Engineer: The target is a DNA-binding helix-turn-helix protein from Lactobacillales.

Target sequence: MNLADRIKDLANKHGITIAELERKTGISNGQISKWNVRSPKTENLEKVANYFHVSLDYLIGNTSSNKTADLDDDDVIFTYQGKPLSDEDKALIKRLMNGKD

Starting minibinder: SNELDRAYKILEKLFEELMEAVKNGDLELAYKIKRKYDNKQFELLVSLAEAADEADEEDEKELEKAHKKAYKIAYEKNKEFREAAEKKKKELAQ

The two are predicted to dock like this:
């Protein structure tokens, strides 16, 4: 599950950055970007849920994991951060991941 | 660390374009570039966190330092943008 990406999508819809979200909710600087690989404490997850007026279940994707979308399902979009990447974004990410020759 | 240096160069170029839009008074363009900058900066933070999770102990510590530094740089750049944008708004309102 891509918790950090889901929260980033919510933040984008509300017109704020993750840094602003962290300041407004009292979550430690830079913590949300780690939440794809490090489970947050329930307290911090509650702060985010309350800020966006959503349930904890919504944040963690409590729909019964029928996200096992078949690869032949046209509704499945392989994305970074839950959004389709533009060609420019893909090129920028690729440059970030390249080492210097 | 060369890969990290390239990442900062790309973000620096985006920030230069952002601040140029502010200087030109095109604040709608500035906020569009700002969103792109913030999205790409967050992608860097996520990537650093994922790399640290996969790394050996010695590399993990270095990647965690890089994550914290990347966050601090972005925080200071966002503050610089906000101050410049507010100043330009006041100039345009006069």
């Amino acid at each position: 599950m891509n918790l950090a990406d889901r929260i980033k999508d919510l933040a984008n819809k509300h017109g704020i950055t993750i840094a602003e979200l962290e300041r407004k909710t009292g979550i430690s600087n830079g913590q949300i970007s780690k939440w794809n690989v490090r489970s947050p404490k329930t307290e911090n997850l509650e702060k985010v849920a309350n800020y966006f007026h959503v349930s904890l279940d919504y944040l963690i994707g409590n729909t019964s994991s029928n996200k096992t979308a078949d690869l032949d399902d046209d509704d499945v979009i392989f994305t970074y951060q839950g959004k389709p990447l533009s060609d420019e974004d893909k090129a920028l990410i690729k440059r970030l991941m390249n080492g210097k020759d | 660390s060369n890969e990290l240096d390239r990442a900062y160069k790309i973000l620096e170029k985006l920030f230069e374009e952002l601040m140029e839009a502010v200087k030109n008074g095109d604040l709608e363009l500035a906020y569009k570039i700002k969103r792109k900058y913030d999205n790409k900066q967050f992608e860097l933070l996520v990537s650093l966190a994922e790399a640290a999770d996969e790394a050996d102990e010695e590399d993990e510590k270095e990647l965690e330092k890089a994550h914290k530094k990347a966050y601090k740089i972005a925080y200071e750049k966002n503050k610089e943008f906000r101050e410049a944008a507010e100043k330009k708004k006041k100039e345009l309102a006069q």

Analyst: All structures and changes in binding here are computed predictions, not laboratory measurements.

Engineer: How does Y to R at position 71 of the binder fare?

Analyst: It ranks far worse than the start. Binder Y71, on helix 3, lies against target A19, N29 and G30 and hydrogen-bonds to E22 and N29. With arginine, no reliable complex is predicted, perhaps because a flexible, charged chain cannot replace a flat ring with a polar tip.

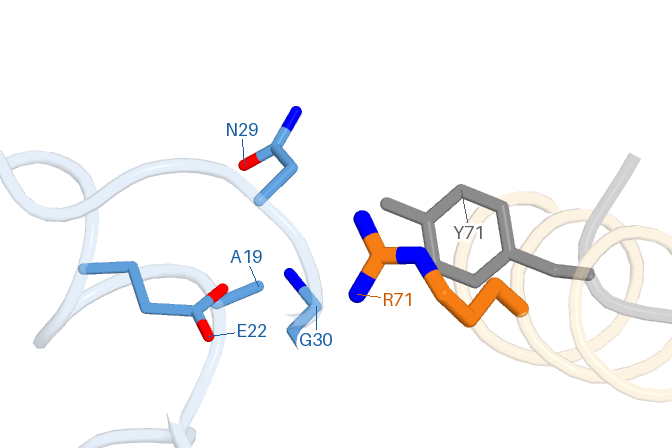
Y to R at position 71, with the old side chain gray, the new one orange, and target A19, E22, N29 and G30 blue. Here and below, any dashes link polar atoms that lie close in one sampled model; some don't hold up in repeat predictions, and the text doesn't count them.

Engineer: What about E to F at position 3 with D to I at position 38?

Analyst: The pair ranks far worse, and the binder's placement becomes uncertain. Binder E3 has no lasting contact, while D38 rests on target T17. Losing a polar group there may hurt, but the substitutions cannot be judged separately.

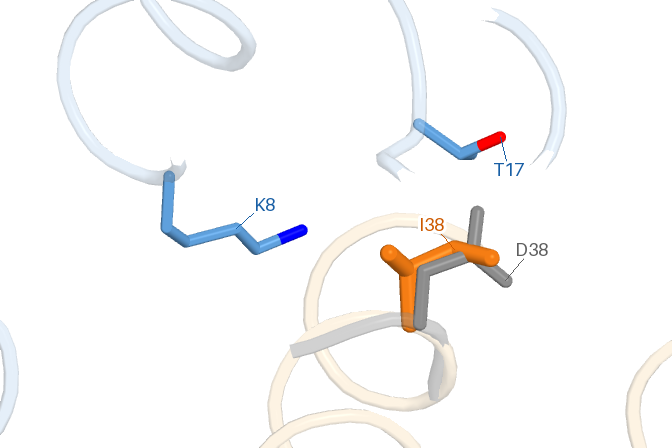
D to I at position 38, with target K8 and T17.

Engineer: And R to Q at position 6?

Analyst: That ranks better and becomes the running best. Binder R6, on helix 1, only grazes target N98, G99 and K100. The neutral glutamine keeps no regular contact, and the binder shifts on the target. Removing a positive charge may help, though such faint contacts do not establish why.

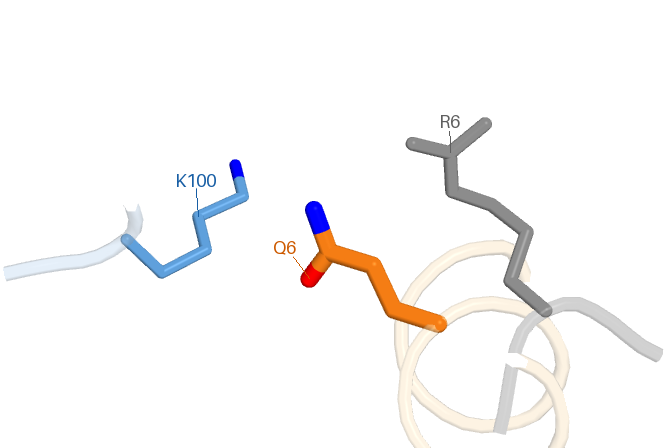
R to Q at position 6, with target K100.

Engineer: What happens with E to S at position 17 and E to K at position 60?

Analyst: This variant ranks far worse than the running best, with no dependable docking. Binder E17 has no stable partner, but E60 forms a salt bridge with target R38. Lysine could turn that attraction into repulsion, although the serine may also contribute.

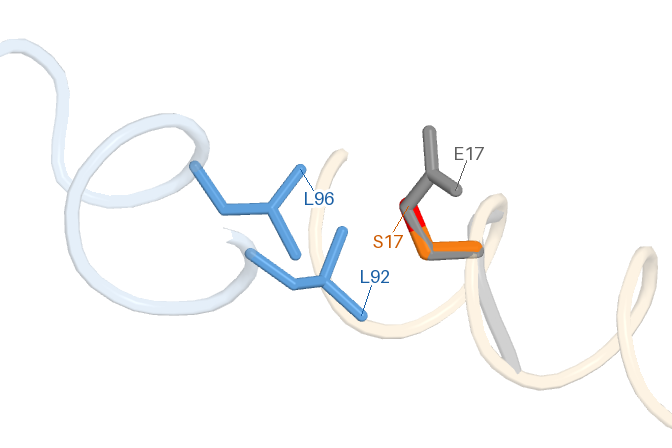
E to S at position 17, with target L92 and L96.

Engineer: How about F to M at position 42?

Analyst: It ranks far worse. Binder F42, on helix 2, nestles among target A4, K8, I18 and S33, whereas the methionine variant cannot be placed with confidence. Both are hydrophobic, so this patch probably needs the ring's breadth and rigidity.

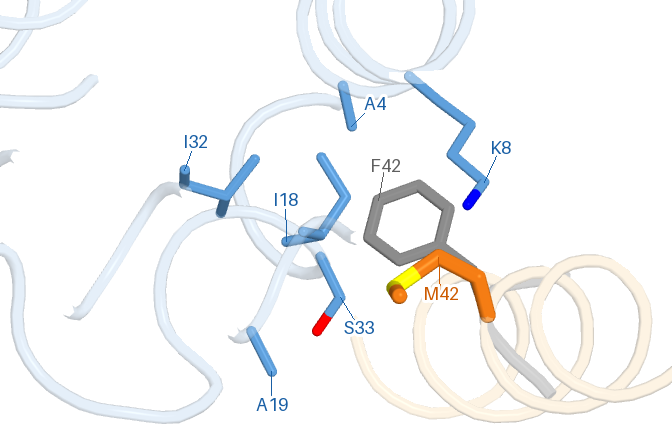
F to M at position 42, with target A4, K8, I18, A19, I32 and S33.

Engineer: And E to K at position 43?

Analyst: The ranking is far worse, and no clear binding mode emerges. Binder E43 makes no consistent contact, so the contacts do not explain the cost of reversing its charge.

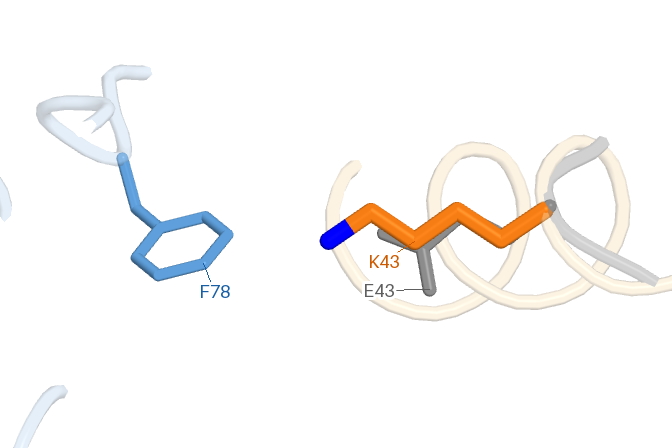
E to K at position 43, with target F78.

Engineer: What does A to V at position 49 do?

Analyst: It ranks far worse. Binder A49 sits against target K34, and with valine the predicted complex is unreliable. The fit may be too close for a larger, branched side chain.

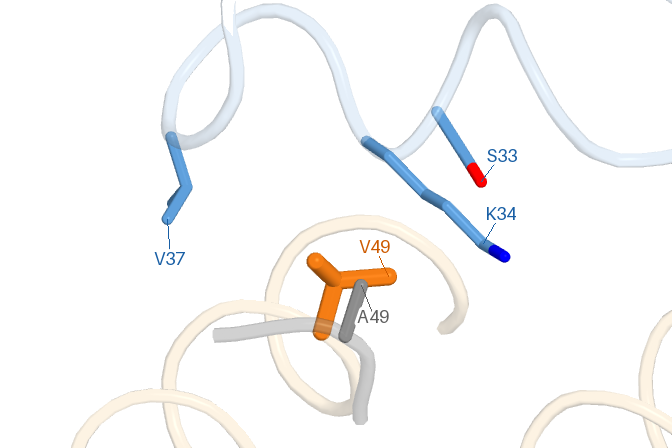
A to V at position 49, with target S33, K34 and V37.

Engineer: What about E to Y at position 64 with Y to E at position 71?

Analyst: Together they rank far worse, leaving the docking unresolved. In the running best, binder E64 forms salt bridges with target K34 and R38, and Y71 lies over target N29 and G30. The variant removes both the acid from a basic patch and the ring from a loop, and either loss could matter.

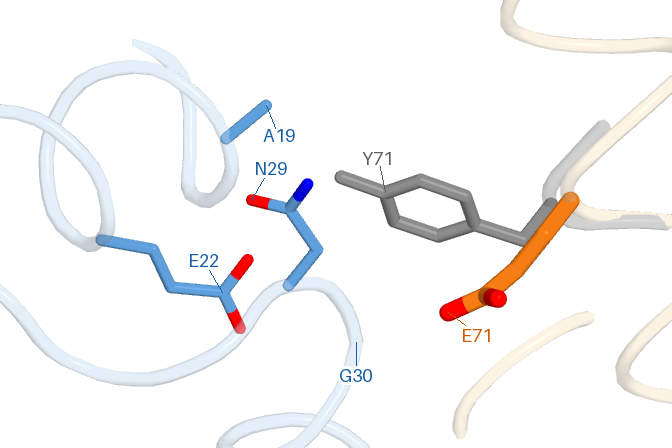
Y to E at position 71, with target A19, E22, N29 and G30.

Engineer: And E to I at position 17?

Analyst: It ranks far worse. Unlike the glutamate, which holds no contact, isoleucine meets target Y80. The binder shifts, bringing its I10 against target L96 and its K13 and K36 into salt bridges with target D89 and D74, respectively. Meanwhile, binder L45 leaves target S33. The new contacts may come at the price of a poorer overall fit.

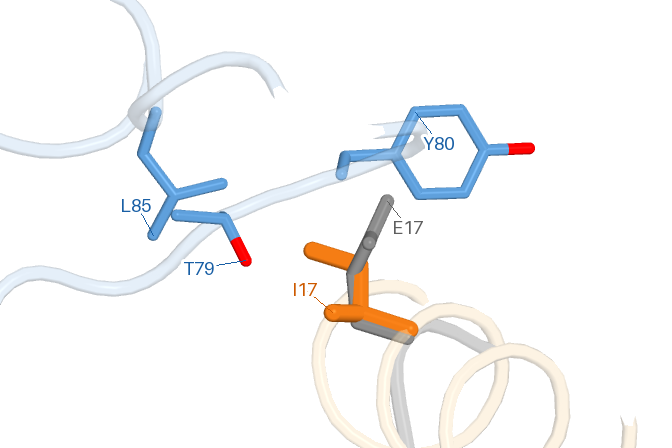
E to I at position 17, with target T79, Y80 and L85.

Engineer: How do K to E at position 32 and V to M at position 46 fare together?

Analyst: They rank far worse, with no trustworthy placement. Binder K32 has no regular partner, while V46 presses against target S33. The longer methionine might crowd that spot, but its effect is not isolated from the charge reversal.

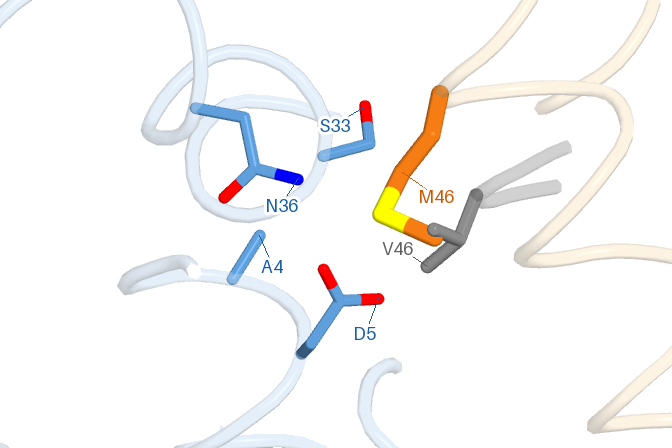
V to M at position 46, with target A4, D5, S33 and N36.

Engineer: What about Y to M at position 31?

Analyst: That variant ranks far worse. Binder Y31 leans on target Y80 in the running best, and with methionine the arrangement of the chains is uncertain. Packing between aromatic rings plausibly helps to position the binder.

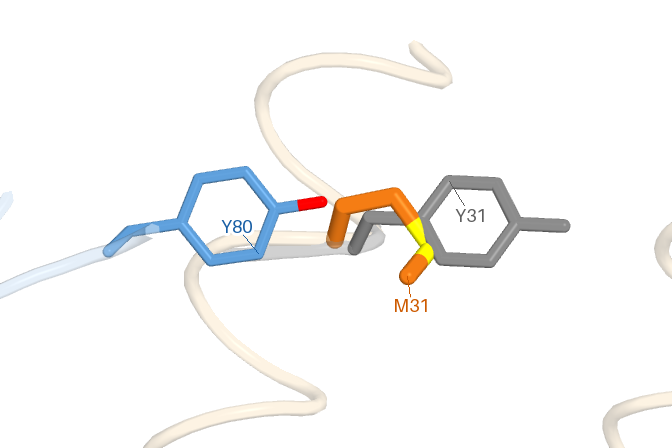
Y to M at position 31, with target Y80.

Engineer: And V to T at position 46 with Y to Q at position 71?

Analyst: The combination ranks far worse and yields no convincing complex. Threonine puts a hydroxyl where binder V46 meets target S33, and glutamine removes the ring covering target N29 and G30. Either could weaken the packing.

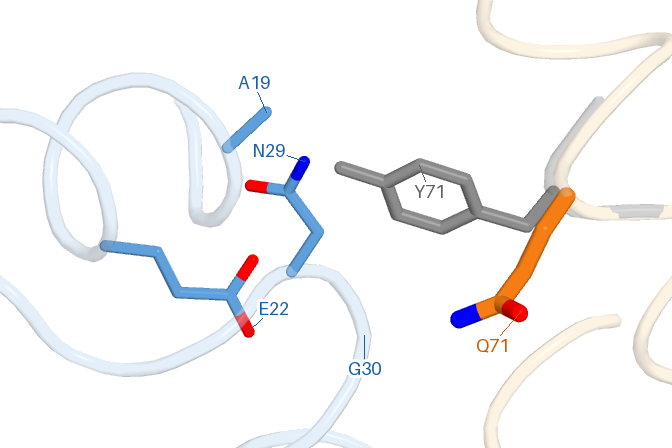
Y to Q at position 71, with target A19, E22, N29 and G30.

Engineer: What if Y to M at position 31 comes with A to Y at position 49?

Analyst: This ranks far worse than the running best, and the binder finds no definite position. Its Y31 ring against target Y80 is gone, and a bulky residue replaces its A49 beside target K34. Since the methionine alone ranks far worse, this says little about the new tyrosine.

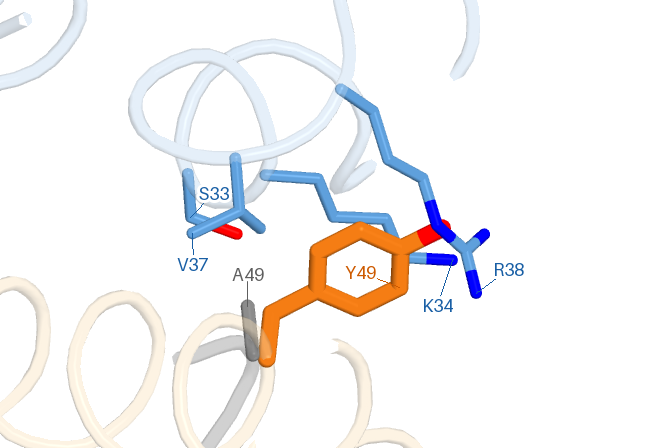
A to Y at position 49, with target S33, K34, V37 and R38.

Engineer: How about E to D at position 12 with I to L at position 33?

Analyst: The pair ranks better, so both join Q6 in the running best. Neither binder position holds a contact with the target before or after, though the docking shifts. These conservative substitutions may adjust the binder's own helices, but the contacts do not explain the gain, and neither can be credited alone.

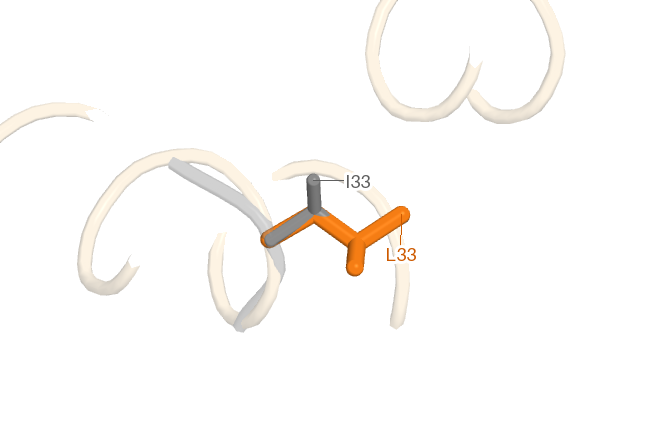
I to L at position 33, with no target residue near enough to draw.

Engineer: And Q to R at position 6?

Analyst: Restoring arginine ranks worse, so Q6 stays. The binder moves, yet neither residue engages the target consistently. Glutamine is thus preferred in both backgrounds, for a reason the contacts leave open.

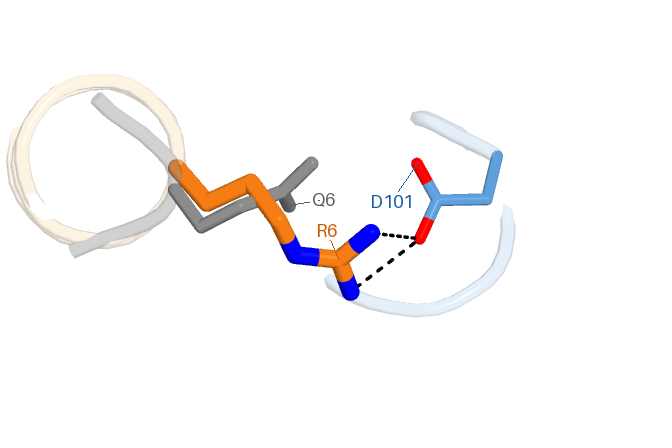
Q to R at position 6, with target D101.

Engineer: What does K to F at position 34 do?

Analyst: It ranks better and is carried into the running best. Binder K34 only brushes target T17, whereas phenylalanine settles against it, plausibly covering the threonine's methyl group. As the binder shifts, its D38 gains a salt bridge with target K8, and its R82 gains a salt bridge with target E20 and a hydrogen bond to the backbone of target G15. Binder N39 loses its hydrogen bond to target K8. The benefit may therefore extend beyond the ring's own contact.

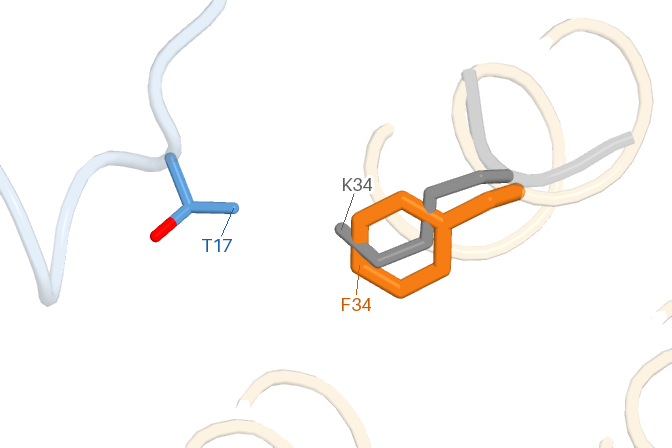
K to F at position 34, with target T17.

Engineer: What about A to E at position 49 with H to A at position 67?

Analyst: They rank far worse, with no secure docking predicted. Binder H67 lies against target G30 and K34 and hydrogen-bonds to S33, a bond alanine's side chain cannot make. Glutamate might pair with target K34, but could also crowd the space binder A49 occupies. Either substitution could be responsible.

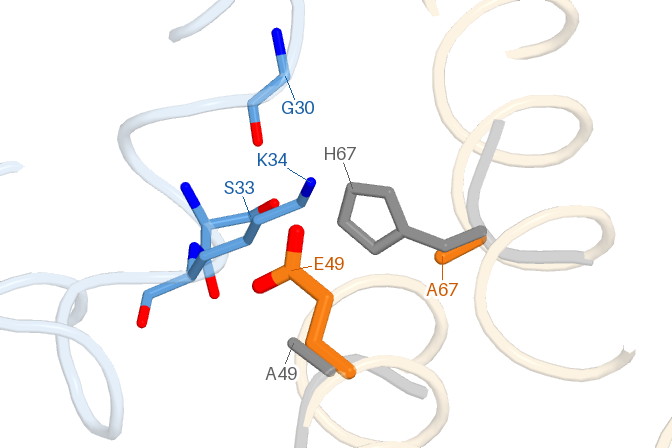
A to E at position 49 and H to A at position 67, with target G30, S33 and K34.

Engineer: Which design is best overall?

Analyst: The one combining R to Q at position 6, E to D at position 12, I to L at position 33 and K to F at position 34. It ranks far better than the start, and its interface is predicted with confidence.

Its sequence: SNELDQAYKILDKLFEELMEAVKNGDLELAYKLFRKYDNKQFELLVSLAEAADEADEEDEKELEKAHKKAYKIAYEKNKEFREAAEKKKKELAQ

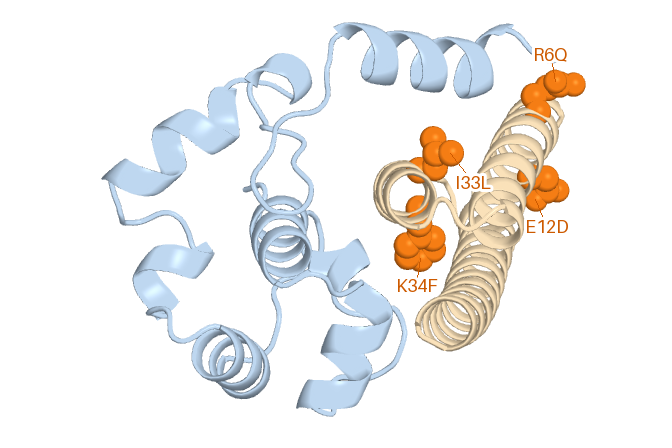
The whole final complex, with the target pale blue, the binder pale orange and side chains that differ from the start as orange spheres.

Engineer: What does this target want from a binder?

Analyst: The predictions favor an interface carried by binder helices 2 and 3, with aromatic rings at key sites: F42 against target A4, K8, I18 and S33, Y71 over target A19, N29 and G30, and F34 on target T17. They also favor keeping binder Y31, although its contact with target Y80 is not part of the final interface.

Beside target S33 and K34, the best design keeps a small A49, a compact V46 and a hydrogen-bonding H67, though the evidence for the latter two comes from paired substitutions. Complementary charges surround them: binder D38 faces target K8, binder D53 and E60 face target R38, and binder R82 faces target E20. Away from these contacts, glutamine is preferred to arginine at binder position 6.

The predictions argue against trading those rings for flexible chains, enlarging binder A49, or assuming that binder residues without firm contacts, such as E17 and E43, are free to change.